Client: An aspartate on a target helix sits amid this site, paired with arginines from my 64-residue minibinder. The target is a chitin-binding type-2 domain-containing protein from Didymodactylos carnosus, possibly just one domain of it.

Target sequence: MFPNPASPSSFYMCANGYAYLQQCPSTLVWSNDDQRCDYEENVVTTTTVECLSYEVSYNGHCYYLDGSGGRCAPYYSRASTDILSIIASKFIGKNYKSIISDNCCVWTSDTYQTFGMNADCNTMGPFKEGPLSPGGGCRNATNRHPKQLTFCGRD

Starting binder: SEKIREEIKSDIERIEATERLLEELPDSGLSEEEKRDMRRELEERLARIERELAEAEERLRRAQ

Folding the sequences together gives this model.
């Protein structure tokens, strides 16, 4: 599901190759980060730094996935698995930042890779599932491939 | 104080996520050495986030 840019009180649901406009219950607005309708006061939209189209917003920070081999863009660093476990499903419908990964295990700031992608890790996107735990066979990985799937975040 | 309340909410979510990771660790398929390393990392993170939560709660109390 994804936002309607024309109206915060509605969103689109994809089915059968088509996007269907849906309305939130009265007084609620679409929270793309939470993938649900919510009260407007709980959806912070006006004072937050806008995240880019391939990023997920969480707690005023922006996060992305890329096949960047453990490297992150300037002012970004690898983010932790606890954050990924909260927001992983929000990567559904997102793309990599710029580089298709060559290994589906997600390199975070943790030593071991416990999240991975079962599908779409070798395409630019859009991702159908995003990272999962368990996923991609990654429960005990320490993979460091040149295009390792990497989870990055900024302040 | 809305910003502080958002920080508290996030700290709680991250504590719960970290606790779930610790709960799943015994059945993870990691070696015993890897489990000890991962447990240490997760416990250290949990302690840090719990400290951040306590500091945010104190800041909220002072702001009210």
């Amino acid at each position: 599901m994804f936002p309607n840019p024309a109206s915060p009180s509605s969103f689109y649901m994809c089915a059968n190759g088509y996007a269907y406009l849906q309305q939130c219950p009265s007084t609620l607005v679409w929270s793309n980060d939470d993938q649900r309708c919510d009260y407007e006061e709980n959806v912070v939209t006006t004072t937050t730094v806008e995240c880019l189209s391939y990023e997920v917003s969480y707690n005023g920070h922006c996060y992305y996935l890329d096949g960047s081999g453990g490297r992150c863009a300037p002012y970004y660093s690898r983010a932790s698995t606890d954050i990924l476990s909260i927001i992983a499903s929000k990567f559904i419908g997102k793309n990599y930042k710029s580089i298709i990964s060559d290994n589906c295990c997600v390199w975070t700031s943790d030593t071991y890779q416990t999240f991975g992608m079962n599908a779409d890790c070798n395409t630019m996107g859009p991702f159908k599932e995003g990272p999962l735990s368990p996923g991609g066979g990654c429960r005990n990985a320490t993979n460091r491939h040149p295009k390792q799937l990497t989870f990055c975040g900024r302040d | 104080s809305e910003k502080i309340r958002e920080e508290i909410k996030s700290d709680i979510e991250r504590i719960e996520a970290t606790e779930r990771l610790l709960e799943e660790l015994p059945d993870s398929g990691l070696s015993e050495e890897e489990k000890r390393d991962m447990r240490r990392e997760l416990e250290e993170r949990l302690a840090r986030i719990e400290r951040e939560l306590a500091e945010a709660e104190e800041r909220l109390r002072r702001a009210q």

Consultant: That aspartate is Asp82. The binder's first helix runs past it from target Tyr58 and Asn59, while the second reaches it and the target loop from Asp110 to Tyr112. All structures and binding effects here are computed estimates that only experiments could confirm.

Client: Each trial changes the running best, initially the starting binder. First is arginine 45 to lysine. In the second helix, Arg45 lies against target Ser80 and forms salt bridges with Asp82 and Asp110. Should this go into affinity maturation?

Consultant: No; it is predicted to undermine binding severely, and no reliable bound arrangement emerges. Lysine keeps the charge, so spanning those aspartates probably takes arginine's longer reach and broad guanidinium group.

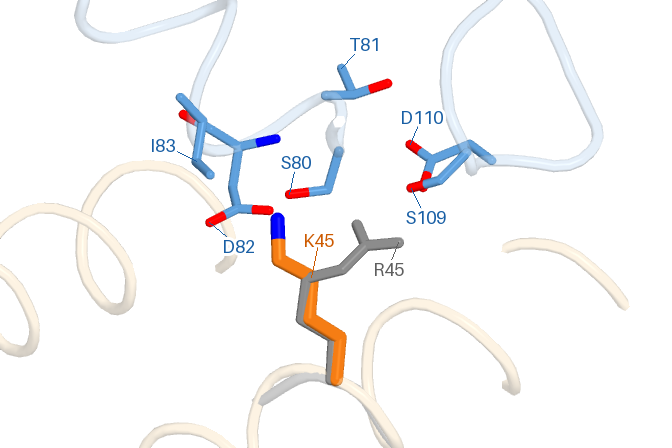
Arginine 45 (gray) to lysine (orange), overlaid on the earlier pose, with target residues including Ser80, Asp82 and Asp110 in blue. Throughout, dashed lines are the polar contacts of just the one model drawn; the text counts only contacts that most of the models share.

Client: Isoleucine 49 to arginine replaces a second-helix residue that only grazes target Asp82. Beneficial, detrimental or neutral?

Consultant: Strongly detrimental in the prediction, with the binder's placement uncertain. More positive charge near an aspartate sounds attractive, but binder Arg14 and Arg45 already serve it, and another arginine may crowd or repel them.

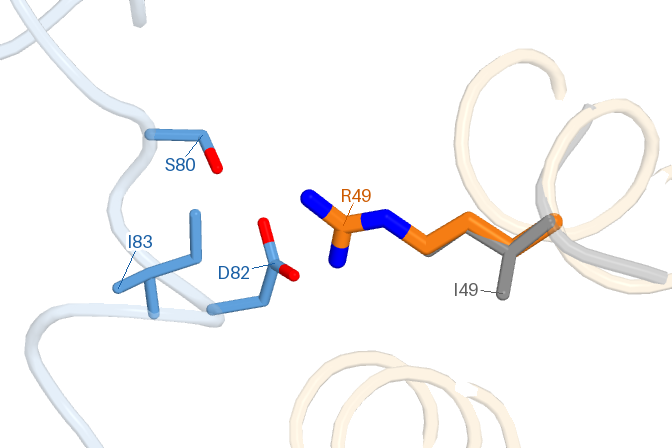
Isoleucine 49 to arginine, overlaid on the earlier pose beside target Ser80, Asp82 and Ile83.

Client: Take leucine 21 to aspartate with glutamate 41 to glutamine. First-helix Leu21 rests on target Thr81 and Asp82; second-helix Glu41 hydrogen-bonds to target Thr111, backbone included, near the like-charged Asp110. Would the pair be worth keeping?

Consultant: No, predicted binding declines sharply, without a dependable complex. Placing a carboxylate against target Asp82 could outweigh any relief of repulsion near Asp110, though the changes aren't separated.

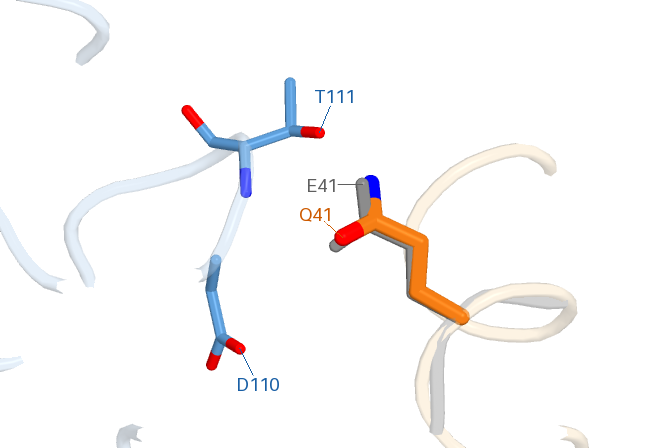
Glutamate 41 to glutamine, overlaid on the earlier pose beside target Asp110 and Thr111.

Client: How does glutamate 41 to leucine with arginine 45 to histidine change affinity? These are the binder's links to target Thr111 and to Asp82 and Asp110, respectively.

Consultant: It probably lowers it greatly; the prediction finds no convincing fit. Leucine's side chain cannot hydrogen-bond, and histidine is short and mostly uncharged, so either could be responsible.

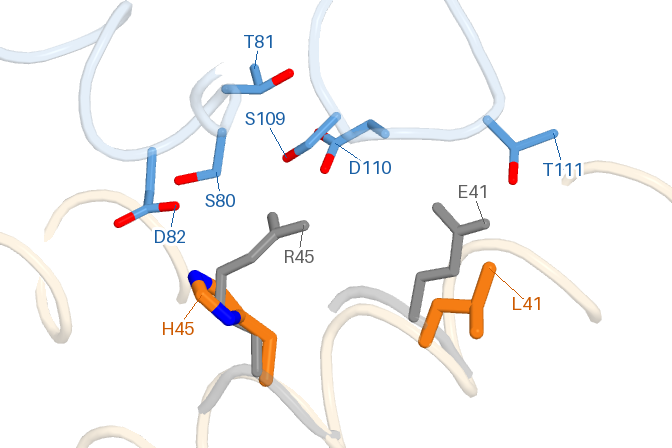
Arginine 45 to histidine and glutamate 41 to leucine, overlaid on the earlier pose beside target Asp82, Asp110 and Thr111.

Client: Consider glutamate 6 to threonine with isoleucine 49 to phenylalanine. First-helix Glu6 just brushes target Asn59, as Ile49 does target Asp82. Does this undermine what the running best does well?

Consultant: Yes, predicted binding suffers badly, and the docking becomes uncertain. Such faint contacts don't explain it. A bulky ring might disturb the binder's own packing, but that is conjecture.

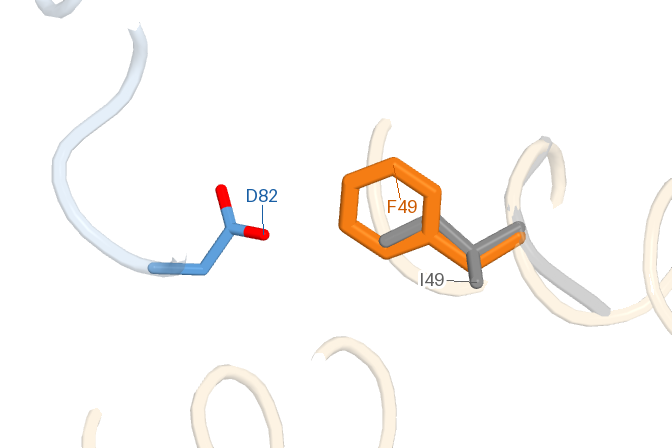
Isoleucine 49 to phenylalanine, overlaid on the earlier pose beside target Asp82.

Client: Now leucine 21 to methionine with serine 28 to asparagine. Leu21 sits against target Thr81 and Asp82, and Ser28, in the binder's connecting loop, skims target Arg139. Should these go into maturation?

Consultant: Yes; they seem to boost predicted binding greatly, and both enter the running best. Met21 keeps the same partners, while Asn28 lightly touches target Arg139 and Asn140. Flexible methionine may fit more snugly, or asparagine may settle the loop, but the contacts shift little and neither earns the credit alone.

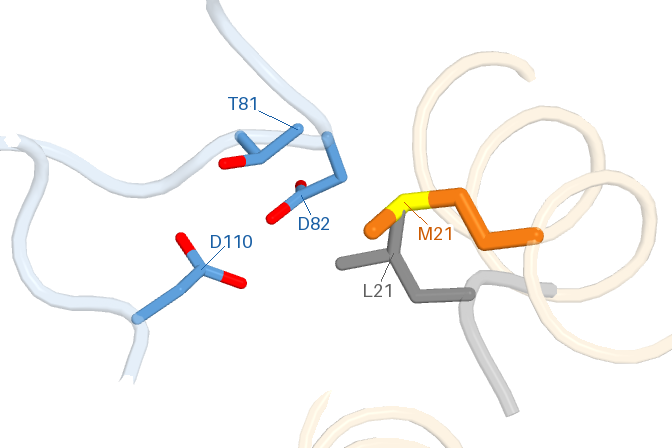
Leucine 21 to methionine, with target Thr81, Asp82 and Asp110.

Client: Choose a label for arginine 45 to histidine with isoleucine 49 to leucine. Arg45 bridges target Asp82 and Asp110, while Ile49 scarcely reaches Asp82.

Consultant: Detrimental, by a wide computed margin. No trustworthy complex results. Losing the salt bridges is the likelier cause, although the leucine could contribute.

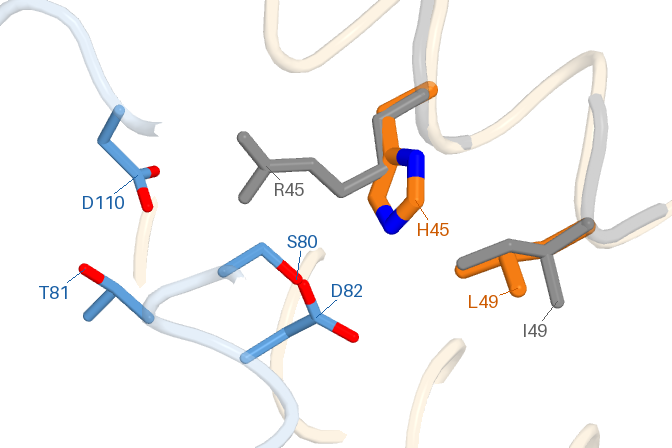
Arginine 45 to histidine and isoleucine 49 to leucine, overlaid on the earlier pose beside target Asp82 and Asp110.

Client: Would alanine 17 to methionine be worth keeping? In the first helix, Ala17 nestles against target Asp82 and Ile86.

Consultant: No, modelled binding falls steeply. Met17 retains those neighbours and adds target Ser85, and binder Arg14 gains packing against Asp82. Extra contact needn't mean a better fit: alanine may let the helices approach closely where a long side chain causes strain.

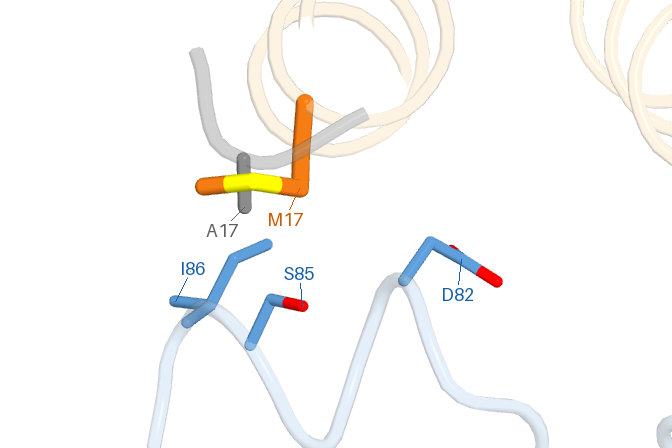
Alanine 17 to methionine, with target Asp82, Ser85 and Ile86.

Client: What happens to affinity with glutamate 6 to alanine plus glutamate 41 to aspartate? Glu6 grazes target Asn59; Glu41 lies against target Asp110 and hydrogen-bonds to Thr111.

Consultant: It is expected to drop a long way. Ala6 still brushes Asn59. Asp41 keeps a hydrogen bond to Thr111 but loses the backbone bond and the contact with Asp110. Shorter reach is a plausible cause, though it isn't isolated.

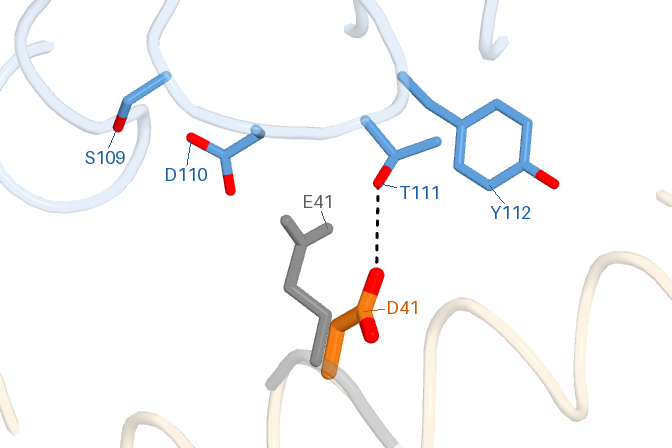
Glutamate 41 to aspartate, with target Asp110, Thr111 and Tyr112.

Client: Serine 10 to leucine alters a first-helix residue that touches and hydrogen-bonds to target Tyr58 and Asn59. Does it undermine the running best?

Consultant: Yes, heavily, according to the prediction. Leu10 still lies against both residues, but the hydrogen bonds disappear. This polar spot appears to want a small hydroxyl more than hydrophobic bulk.

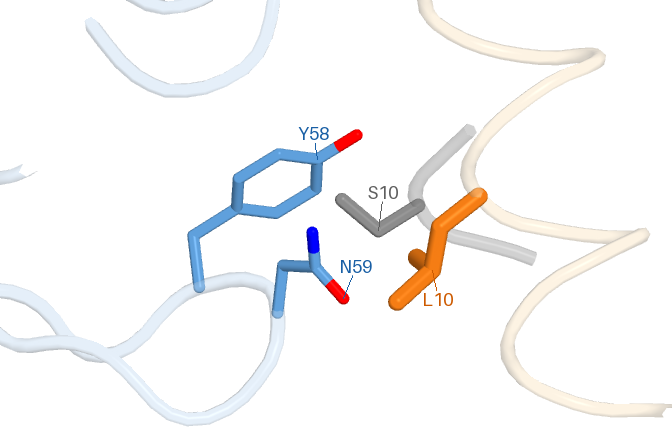
Serine 10 to leucine, with target Tyr58 and Asn59.

Client: Should glutamate 6 to valine with leucine 30 to alanine go into maturation? Glu6 has marginal contact with target Asn59, and Leu30, in the binder's loop, leans on target Tyr112 and Asn140.

Consultant: No; computed binding is far weaker, with no settled placement. Trimming the leucine probably removes cover from the tyrosine ring, and valine is less suited to a helix. Either or both may matter.

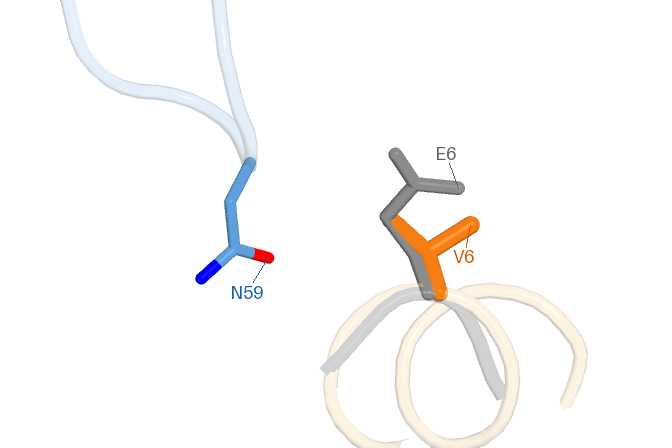
Glutamate 6 to valine, overlaid on the earlier pose beside target Asn59.

Client: Which label fits glutamate 41 to methionine alone? Glu41 hydrogen-bonds to target Thr111, but also puts negative charge beside Asp110.

Consultant: Detrimental, and greatly so in the prediction, which cannot place the binder reliably. Glutamate's hydrogen bonds are apparently worth more than the repulsion costs, so nearby like charges aren't automatically a flaw.

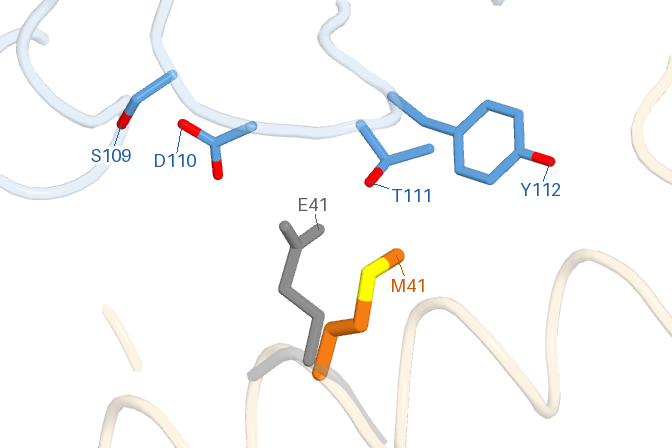
Glutamate 41 to methionine, overlaid on the earlier pose beside target Asp110 and Thr111.

Client: If arginine 14 to tyrosine were adopted, would it be worth keeping? From the first helix, Arg14 hydrogen-bonds to target Ser80, forms a salt bridge with Asp82 and rests on Ile83.

Consultant: No, expected binding declines drastically, leaving the complex in doubt. Tyrosine could offer packing and a hydroxyl, but presumably cannot replace the positive charge facing Asp82.

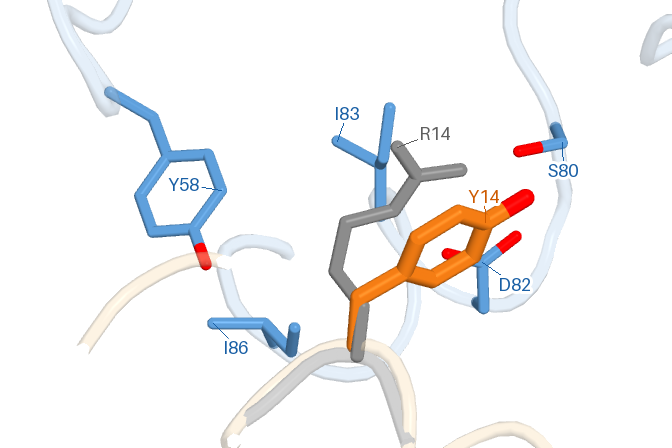
Arginine 14 to tyrosine, overlaid on the earlier pose beside target Ser80, Asp82 and Ile83.

Client: How does glutamate 13 to leucine affect affinity? Glu13, also in the first helix, hydrogen-bonds to target Tyr58.

Consultant: It likely lowers it a great deal, and no credible binding mode is predicted. Leucine's side chain cannot accept that bond, which again suggests Tyr58 needs polar partners.

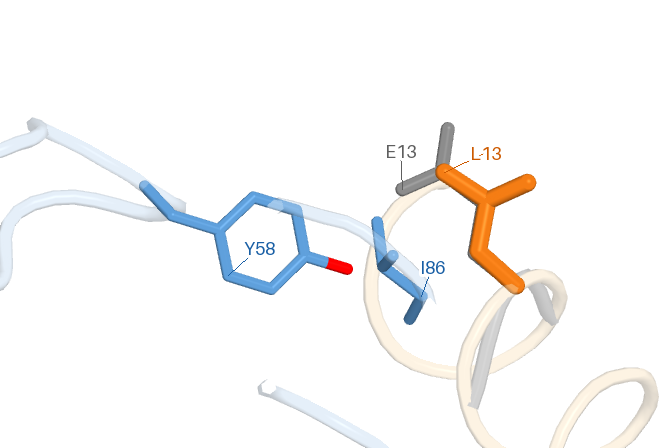
Glutamate 13 to leucine, overlaid on the earlier pose beside target Tyr58 and Ile86.

Client: Alanine 17 to arginine puts a positive charge where a methyl group meets target Asp82 and Ile86. Does that undermine the running best or build on it?

Consultant: It undermines predicted binding severely, with no clear docking. As with methionine here, size is the likely trouble, and a complementary charge doesn't appear to compensate.

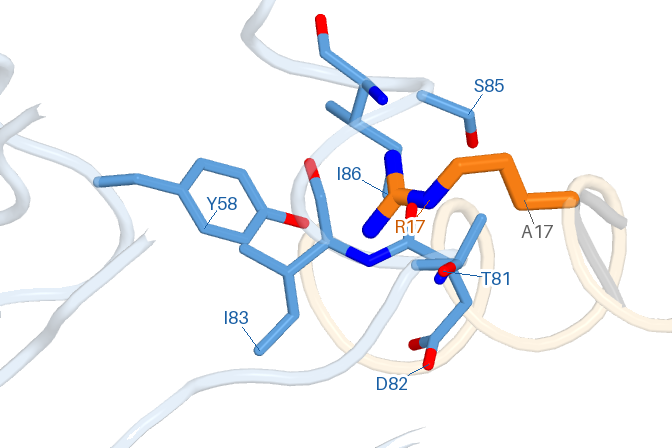
Alanine 17 to arginine, overlaid on the earlier pose beside target Asp82, Ser85 and Ile86.

Client: Does arginine 14 to tyrosine with glutamate 41 to leucine belong in maturation? Arg14 engages target Ser80, Asp82 and Ile83; Glu41 meets target Asp110 and Thr111.

Consultant: No; modelled binding is much poorer and the arrangement unresolved. The tyrosine is already damaging alone, and removing the negative charge beside Asp110 brings no apparent rescue.

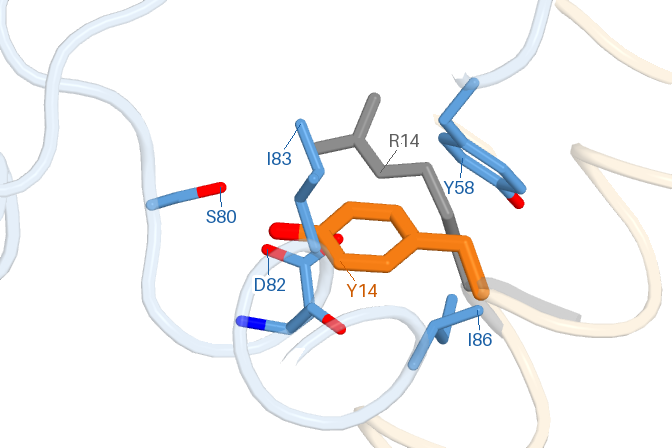
Arginine 14 to tyrosine, overlaid on the earlier pose near target Ser80, Asp82, Ile83 and Ile86.

Client: How would you label threonine 18 to asparagine with arginine 45 to methionine? First-helix Thr18 hardly contacts target Asp82, whereas Arg45 pairs with it and Asp110.

Consultant: Highly detrimental, as computed, with no firm placement. Methionine is long but uncharged, so lost salt bridges would explain it, although asparagine's share is unknown.

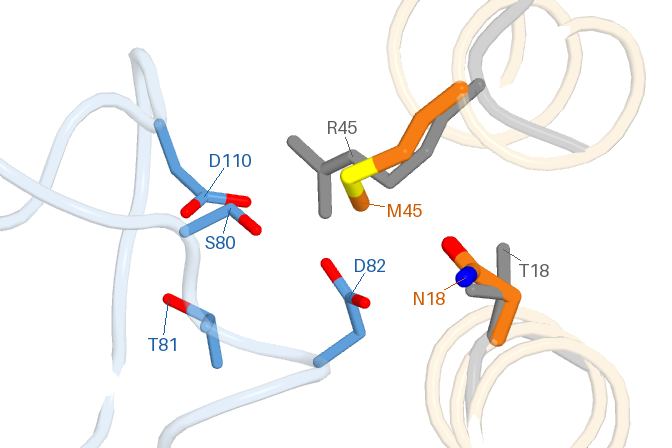
Arginine 45 to methionine and threonine 18 to asparagine, overlaid on the earlier pose beside target Asp82 and Asp110.

Client: Is alanine 17 to leucine with glutamate 41 to aspartate worth adopting? Ala17 adjoins target Asp82 and Ile86, and Glu41 reaches past target Asp110 to Thr111.

Consultant: No, predicted binding declines steeply, and no reliable contacts can be read. Crowding at position 17 and insufficient reach at 41 both fit earlier trials, but this one cannot distinguish them.

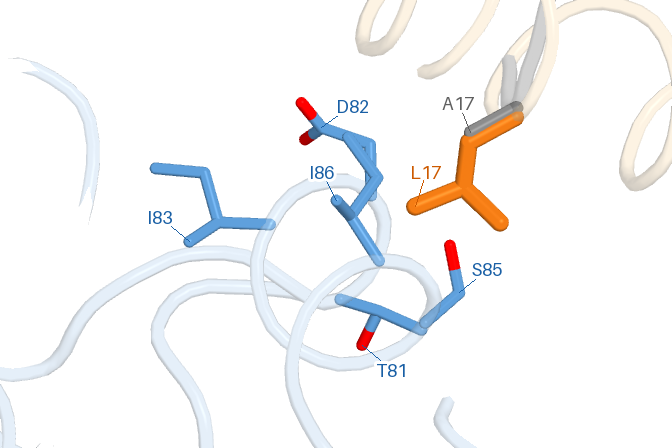
Alanine 17 to leucine, overlaid on the earlier pose beside target Asp82, Ser85 and Ile86.

Client: How does methionine 38 to tyrosine change affinity? In the second helix, Met38 lies against target Tyr112.

Consultant: It probably raises it, a clear predicted gain that joins the running best. Tyr38 keeps the Tyr112 contact and adds packing and a hydrogen bond with target Asp110, which binder Glu41 stops pressing against. The ring likely preserves the hydrophobic contact while its hydroxyl gives the aspartate a donor.

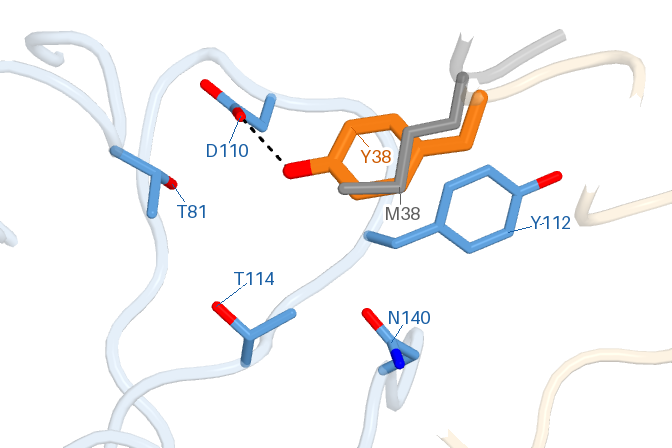
Methionine 38 to tyrosine, with target Asp110 and Tyr112 among the surrounding residues.

Client: Which design comes out best overall?

Consultant: The one carrying leucine 21 to methionine, serine 28 to asparagine and methionine 38 to tyrosine. It is predicted to bind far better than the start, with a confidently modelled interface.

Final binder: SEKIREEIKSDIERIEATERMLEELPDNGLSEEEKRDYRRELEERLARIERELAEAEERLRRAQ

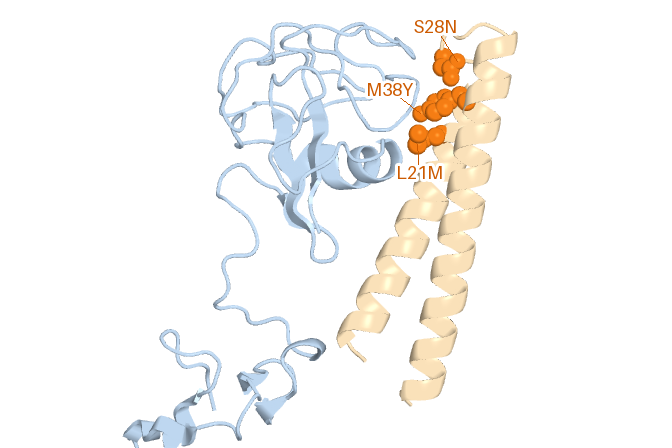
The whole final complex, with the target pale blue, the binder pale orange and side chains that differ from the start as orange spheres.

Client: So what does this target want from a binder?

Consultant: The predictions favor arginines at binder positions 14 and 45 around target Asp82, with Arg45 also reaching Asp110; even lysine falls short at 45. Nearby, they favor a small alanine at 17 against the target helix, and methionine at 21 on target Thr81 and Asp82, supported only in combination with asparagine at 28.

On one flank, they favor binder Ser10 and Glu13 as hydrogen-bonding partners for target Tyr58, with the serine also serving Asn59. On the other, they favor a full-length glutamate at 41 for target Thr111 and a tyrosine at 38 for target Asp110 and Tyr112. Binder Leu30, Glu34 and Asp37 also surround Tyr112, though no trial isolates their contributions.

The predictions argue against bulk at 17, replacing either arginine, and trading the polar side chains at 10, 13 or 41 for hydrophobic ones. An acid at 21 is suspect too. Even light contact doesn't make a position free to change: every variant that replaces binder Ile49 is predicted to fare far worse, although only arginine is tried there alone.